# A nanobody against the Clp protease adaptor ClpS

The target is the ATP-dependent Clp protease adaptor ClpS from a Bacteroidota bacterium.

Target sequence: MNEESGKKELSRQEKGNDDRGWSLILHNDDHHTFDFVIGSLMEVLDHSAEQAEQCAFIAHTKGKCLVKKGHRDALLHQQGELARKGLVVSMKS

Starting nanobody, numbered sequentially along the chain: QVQLVESGGGLVQPGRSLRLSCAASGYTLGNAMMAWYRQAPGKQRELVASILRFGGRYYADSVKGRFTISRDNGKNTVYLQMNSLKPEDTAVYYCNVPEEGYWGQGTQVTVSS

In silico complex, binder last:
Amino acid sequence: MNEESGKKELSRQEKGNDDRGWSLILHNDDHHTFDFVIGSLMEVLDHSAEQAEQCAFIAHTKGKCLVKKGHRDALLHQQGELARKGLVVSMKS
Amino acid sequence: QVQLVESGGGLVQPGRSLRLSCAASGYTLGNAMMAWYRQAPGKQRELVASILRFGGRYYADSVKGRFTISRDNGKNTVYLQMNSLKPEDTAVYYCNVPEEGYWGQGTQVTVSS
């Protein structure tokens, strides 16, 4: 019997996560102005005004934009901050 | 009330240049986000170039190095300089104010020998 579950070795994943790049993704919405989105990205992600504007524009024109890469726990915190401001954000690995 | 009027399109041979203009009336462009899109027959409208409030400029990969977006606030106008035109650039070109959702009627560019 092939045991894919027995080959996962997931116990090491939590300890050696430096290689795991997580991505924070901003999704377009119709509820916020460009200024609000730009300000939120600058405040929470420490984007420059130019970077935040570019991300907001890409999210608007393409539907979504990768706004930050990093470690899982840091991005989860930032995702929560952006979500509390009403923005739609997701994470992927 | 608000109008965006594109002009400067036409029929040209490959390798030549055109400069498109987008003049706004009823709305002051200032430093607003502005974009140029194009749509070829049977294809979806695609983003070609944009100029953003904080100085960012974007170009589609297919036009980088050949096209330049600029603006002249004194004339309330945004431009698209299109150099080294190729048959693949044939399309109707539209200007757009993303923040407001305004669109022009478009200007035809045809590149053919």

All structures here are computed, and each gain or loss in binding is a prediction that no experiment has checked.

## Trial 1: M33V

The binder's M33, in CDR1, rests against the target's F34 and E53. With valine in its place, the design ranks far lower than the starting sequence, and the model cannot place it on the target reliably. Valine is also hydrophobic, but it is short and branched, so it probably lacks the reach that lets methionine lie against the aromatic ring.

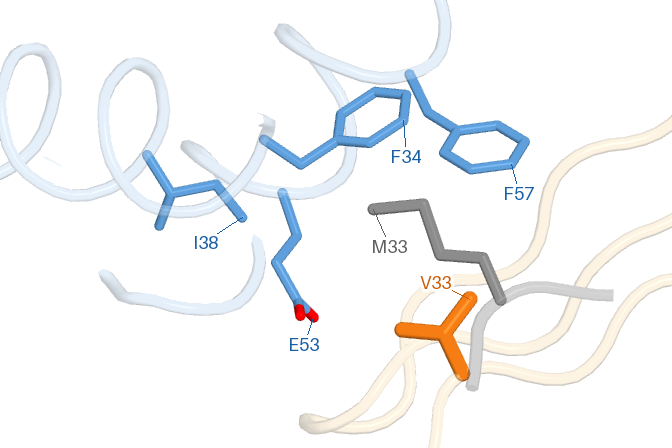
M33V near target F34, I38, E53 and F57, with the old side chain in gray, the new one in orange and target residues in blue. In every panel, a dashed line is a polar contact in that particular model; the text counts only contacts that most of the models share.

## Trial 2: M34V

Next along CDR1, the binder's M34 has no steady contact with the target. The swap to valine ranks higher, and this variant becomes the parent sequence.

V34 makes no steady contact either, and the binder's P98 loses its contact with target F57, so the contacts do not explain the gain. This position usually faces the nanobody's core, where valine might alter how the loop is supported.

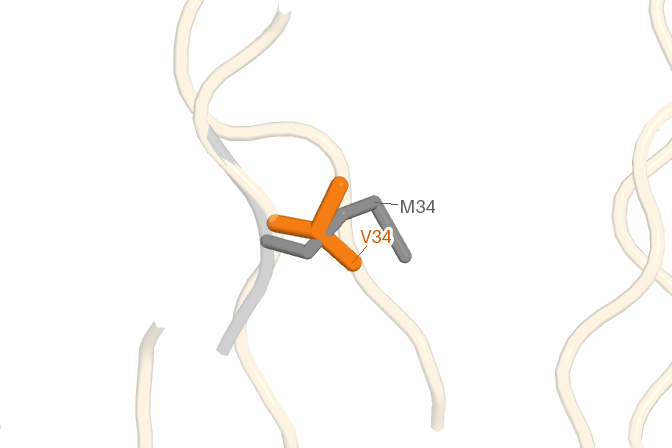
M34V, with no target residue close enough to be drawn.

## Trial 3: G56I

G56, in the binder's CDR2, only grazes target E50 and Q54. Isoleucine here ranks far lower than the parent sequence. The new side chain does lean on target E50, but a hydrophobic group is a poor partner for a carboxylate. The loop may also depend on a backbone shape that comes easily to glycine and is strained by a β-branched residue.

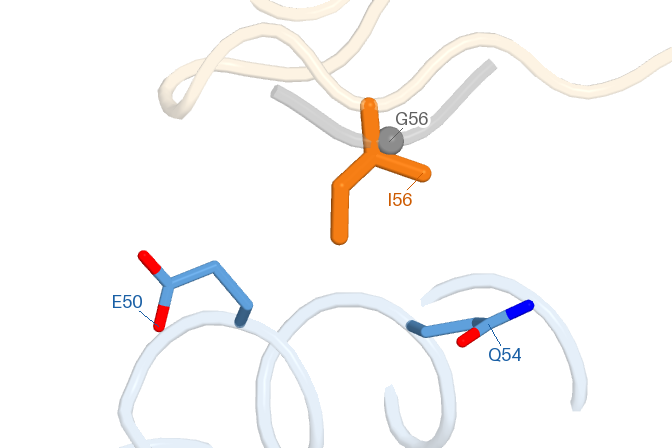
G56I beside target E50 and Q54.

## Trial 4: L52N

The binder's L52, also in CDR2, lies across target E53, Q54 and F57, which span a turn of helix. The asparagine variant ranks far lower and has no dependable bound position. Asparagine is close to leucine in size, but its polar amide is probably a poor replacement for a hydrocarbon surface fitted against F57 and the stems of the other two side chains.

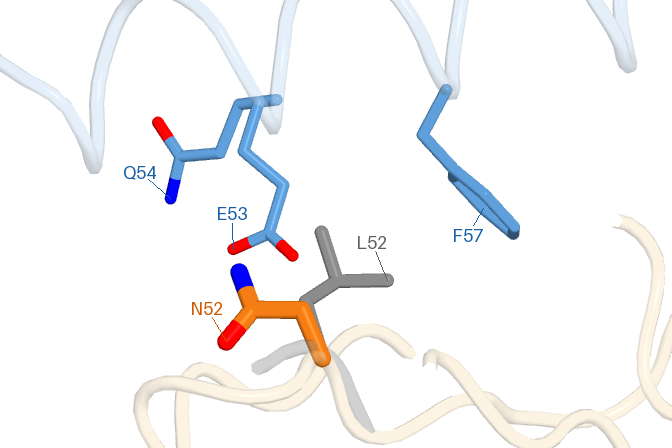
L52N laid onto the parent's pose, with target E53, Q54 and F57.

## Trial 5: E99N

In CDR3, the binder's E99 touches target F34 and sits near the like charge of target D35. Replacing it with neutral asparagine ranks lower, so the glutamate stays.

N99 still touches F34, and the charge pairing with D35 is gone, which should help if repulsion were the main issue. The contacts leave the loss unexplained, though the longer glutamate may cover the ring better.

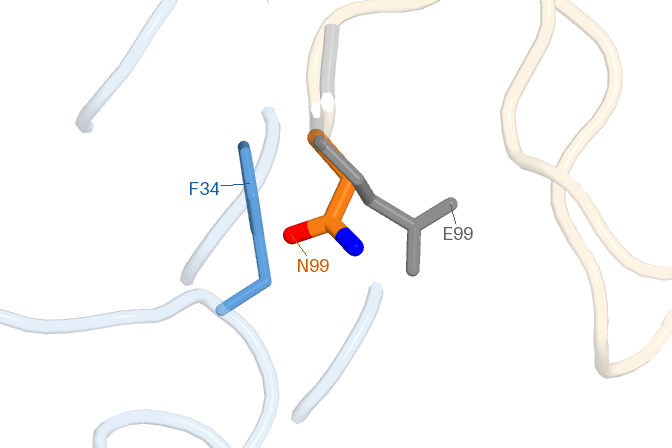
E99N next to target F34.

## Trial 6: M33V

This swap returns on a parent sequence that now carries V34, with the binder's M33 still against target F34 and E53. It again ranks far lower, and no reliable complex emerges. The same result with either neighbor at position 34 supports the idea that methionine's length or flexibility matters in its own right.

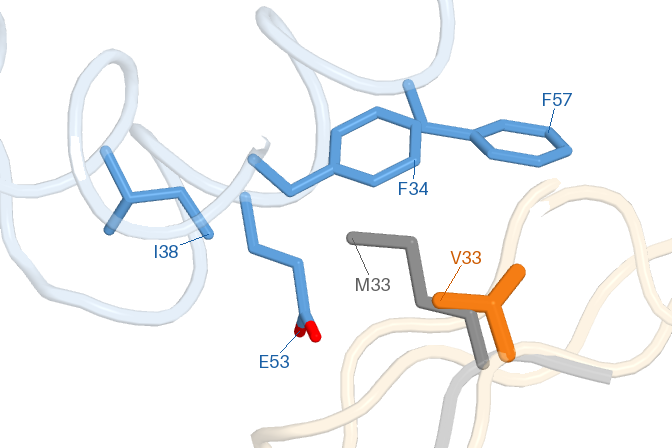
M33V with target F34, I38, E53 and F57.

## Trial 7: F54R

The binder's F54, in CDR2, sits against target A49, E50 and E53, and its backbone hydrogen-bonds to E53. Arginine ranks far lower than the parent sequence, leaving the model unsure where the nanobody binds.

A positive charge looks attractive beside two glutamates, but no dependable salt bridge comes of it. The patch may instead want a nonpolar group against A49 and the methylenes of those glutamates.

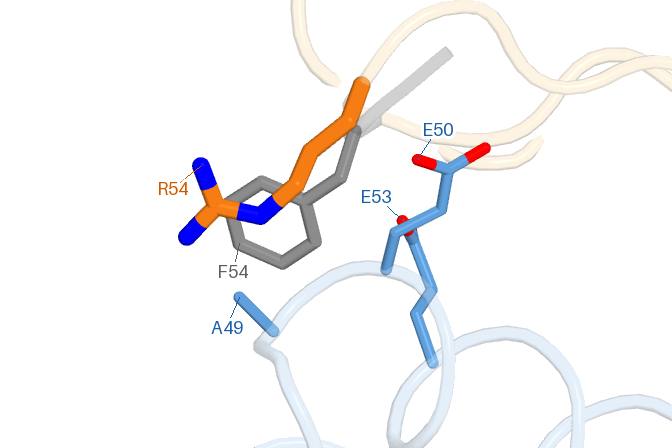
F54R near target A49, E50 and E53.

## Trial 8: F54V

Valine now replaces the same binder phenylalanine, which contacts target A49, E50 and E53. The design ranks far higher and takes over as the parent sequence, carrying V34 and V54.

V54 keeps all those contacts, including the backbone hydrogen bond to target E53. Its neighbors gain new ones: the binder's R53 now rests against target E53, and the backbone of binder G55 hydrogen-bonds to target E53 and Q54. A compact nonpolar side chain probably lets the loop settle closer to the helix, which neither the bulky ring nor the long, charged arginine would allow.

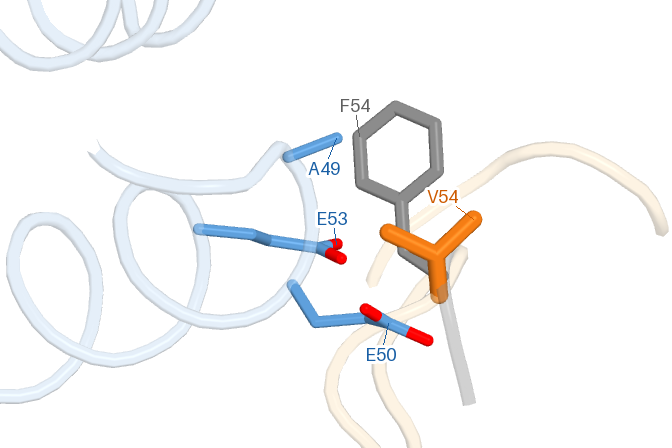
F54V with target A49, E50 and E53.

## Trial 9: R53K

The binder's R53 forms a salt bridge with target D35, lies against target E53 and hydrogen-bonds to it through the backbone. Lysine keeps the positive charge, yet the variant ranks far lower and its placement is uncertain. Charge alone appears insufficient. Arginine's longer reach and flat guanidinium group, with its several hydrogen-bond donors, probably allow it to engage D35 while staying against E53.

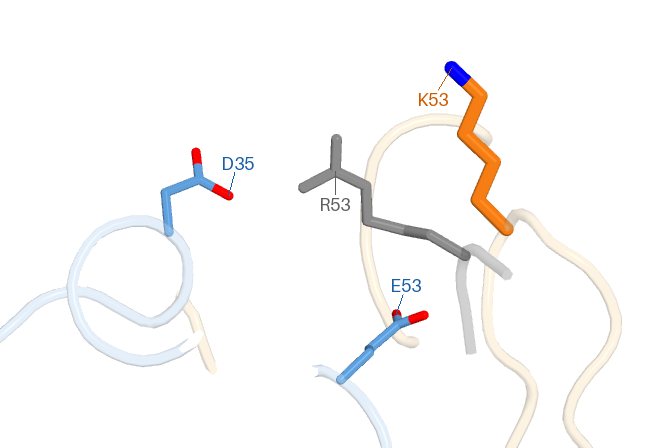
R53K laid onto the parent's pose, with target D35 and E53.

## Trial 10: L52G

This swap removes the side chain with which binder L52 covers target E53, Q54 and F57. The result ranks far lower, with no trustworthy binding mode. Glycine would leave a gap over the helix and loosen the start of the loop. As with asparagine, the loss of leucine's fitted nonpolar surface is the likely cause.

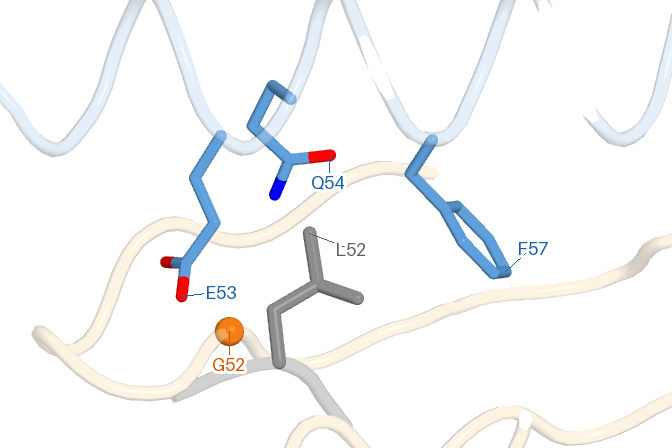
L52G near target E53, Q54 and F57.

## Trial 11: L52T

Threonine offers a methyl and a hydroxyl where binder L52 meets target E53, Q54 and F57. It too ranks far lower than the parent sequence, and the model finds no convincing way to dock it. Being shorter and partly polar, threonine presumably cannot span the same surface.

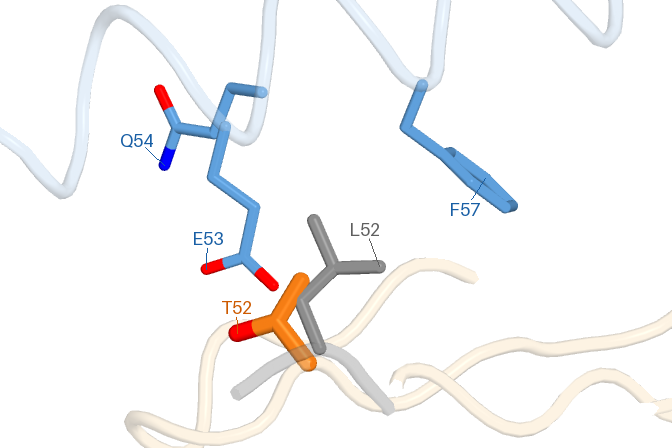
L52T laid onto the parent's pose, with target E53, Q54 and F57.

## Trial 12: G55N

The binder's G55 hydrogen-bonds through its backbone to target E53 and Q54. With asparagine there, the design ranks far lower and lacks a well-defined pose. Asparagine often substitutes well for glycine in turns, so backbone shape may be only part of the explanation. The loop runs so close to the helix that there may be no room for a side chain.

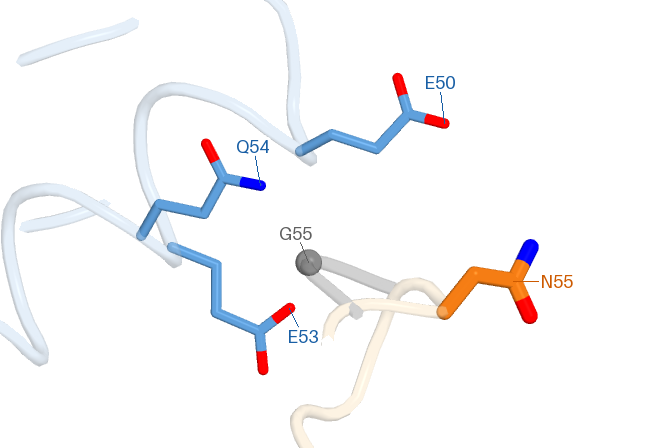
G55N laid onto the parent's pose, with target E50, E53 and Q54.

## Trial 13: G55H

Histidine puts a polar ring at binder G55, whose backbone bonds to target E53 and Q54. This ranks far lower as well, and the complex cannot be modelled with confidence. Both substitutes could in principle hydrogen-bond to the nearby glutamates, so their shared result suggests that close backbone approach counts for more than an extra polar group.

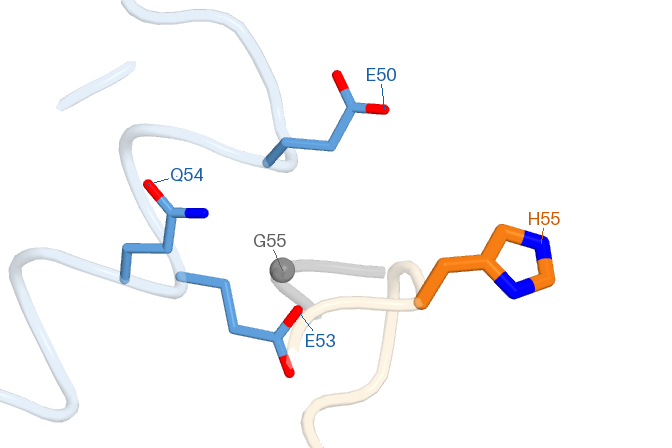
G55H laid onto the parent's pose, with target E50, E53 and Q54.

## Trial 14: S50L

The binder's S50, at the base of CDR2, touches the ring of target F57. Leucine ranks far lower, giving no reliable bound arrangement. A larger hydrophobic residue might seem a natural partner for phenylalanine, but binder L47 and L52 already contact that ring, and the space left is probably too tight.

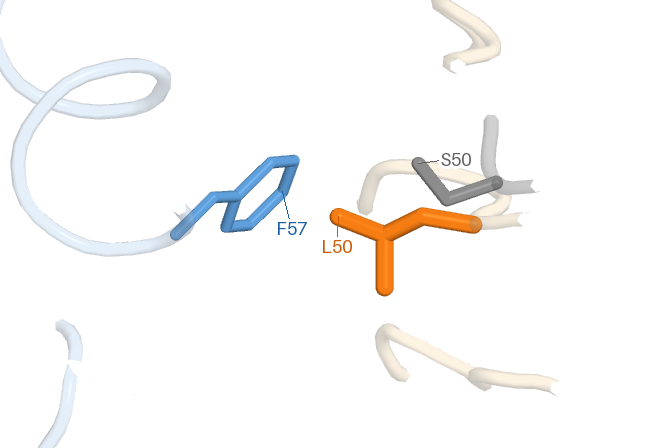
S50L beside target F57.

## Trial 15: S50A

Alanine removes just the hydroxyl from binder S50, the small residue against target F57. Even this ranks far lower than the parent sequence.

A50 still touches F57, but binder G55 loses its backbone hydrogen bonds to target E53 and Q54, and binder E99 is no longer close to target D35. These distant changes suggest that the nanobody or its loops have shifted. The hydroxyl may help hold the binding geometry, although no hydrogen bond from it to the target is evident.

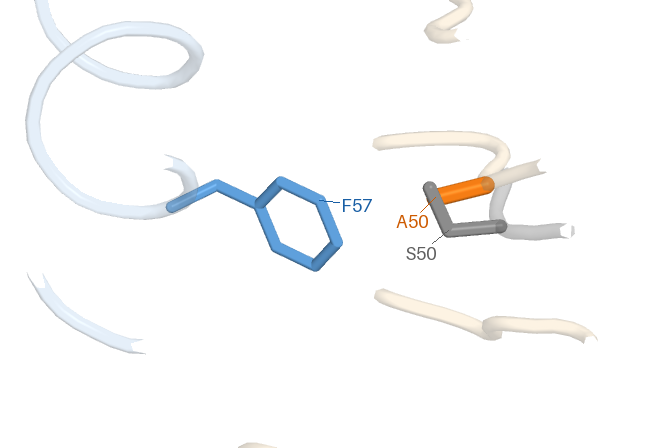
S50A beside target F57.

## Trial 16: S50T

Threonine retains the hydroxyl of binder S50 and adds a methyl group near target F57. The variant ranks far lower, and the model cannot settle on a pose. A hydroxyl is evidently not enough. The added branch may crowd the site or turn the hydroxyl away from the position it takes in serine.

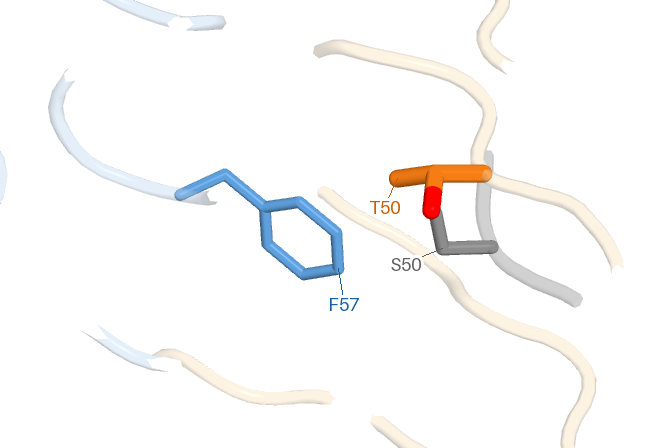
S50T beside target F57.

## Trial 17: S50M

Here a long, flexible side chain replaces binder S50 at its contact with target F57. Methionine ranks far lower, again without a credible docked position. It avoids the branching of leucine and threonine, but it still adds bulk and gives up the hydroxyl, both of which this position seems to tolerate poorly.

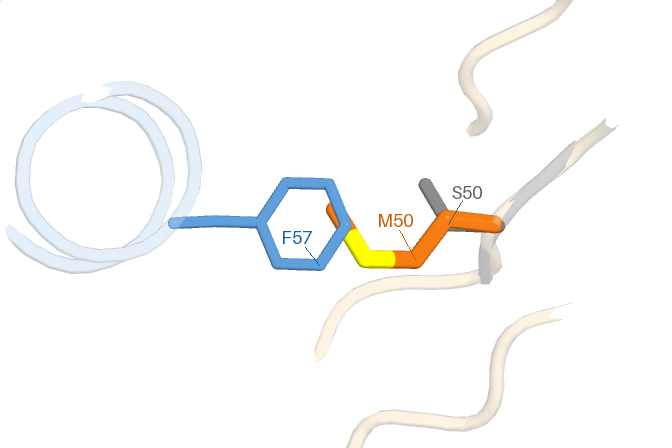
S50M laid onto the parent's pose, with target F57.

## Trial 18: S50E

Glutamate brings a negative charge to where binder S50 meets target F57. The design ranks far lower, and its position on the target is unresolved. Besides being much larger than serine, glutamate would probably have to bury its charge against an aromatic ring, on a target face that is already acidic.

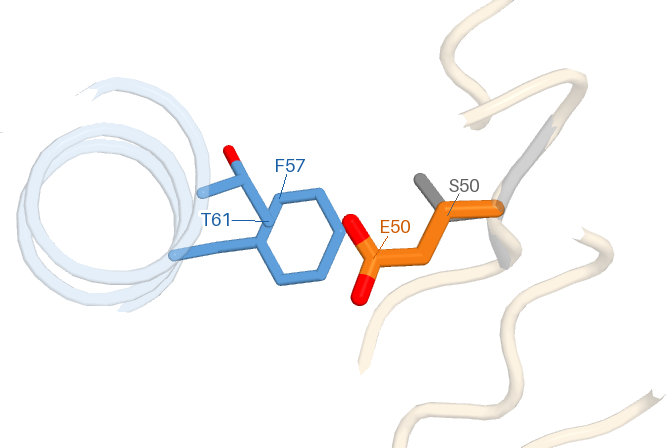
S50E laid onto the parent's pose, with target F57 and T61.

## Trial 19: L52F

Phenylalanine gives binder position 52 a larger hydrophobic group where leucine contacts target E53, Q54 and F57. It ranks far lower than the parent sequence and yields no dependable complex. Aromatic stacking with F57 is conceivable, but the rigid ring probably does not fit. Together with asparagine, glycine and threonine, this suggests that the site selects for leucine's shape as well as its hydrophobicity.

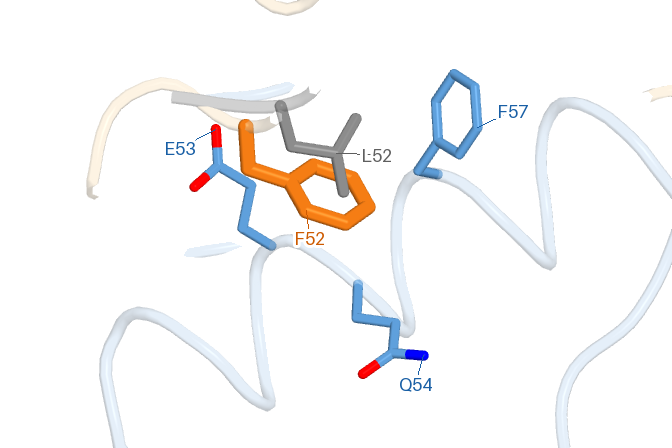
L52F with target E53, Q54 and F57.

## The best design and what the target wants

The best design is the one from trial 8, M34V+F54V. It ranks far higher than the starting nanobody, and its predicted interface is moderately confident.

Final sequence: QVQLVESGGGLVQPGRSLRLSCAASGYTLGNAMVAWYRQAPGKQRELVASILRVGGRYYADSVKGRFTISRDNGKNTVYLQMNSLKPEDTAVYYCNVPEEGYWGQGTQVTVSS

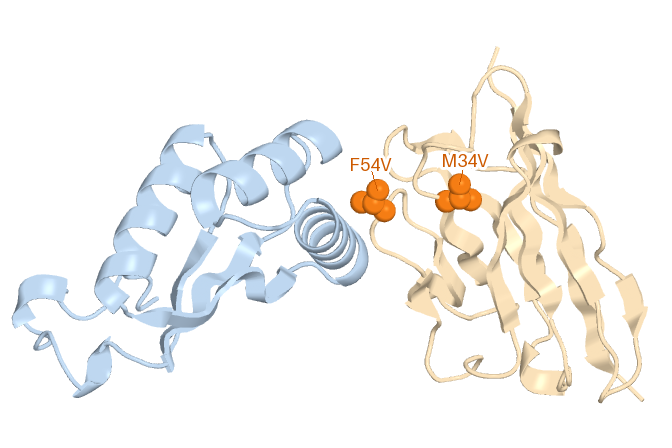
The whole final complex, with the target in pale blue, the binder in pale orange and the side chains that differ from the start as orange spheres.

The predictions favor a binder that fits CDR2 closely against the target helix bearing A49, E50, E53, Q54 and F57. That fit calls for a compact nonpolar residue at binder position 54, where valine outranks phenylalanine and arginine, and for glycine at 55, whose backbone bonds to target E53 and Q54. Glycine is also preferred to isoleucine at 56. Around target F57, the favored binder residues are leucine at 52 and serine at 50. Framework L47 also contacts target F57 and T61, though it is untested.

At target F34 and D35, the predictions favor the long methionine at binder position 33 against the ring and arginine at 53 for the salt bridge. The binder's P98 and E99 also touch target F34, and glutamate outranks asparagine at 99 despite the nearby like charge. Away from the interface, valine is preferred to methionine at binder position 34.

The predictions argue against adding bulk at binder positions 50, 55 and 56, and against choosing a charge simply because the target is acidic. They also warn against assuming that a conservative swap is safe, since R53K, S50T and S50A all rank far lower. This surface appears to reward exact side-chain shape and a close backbone approach.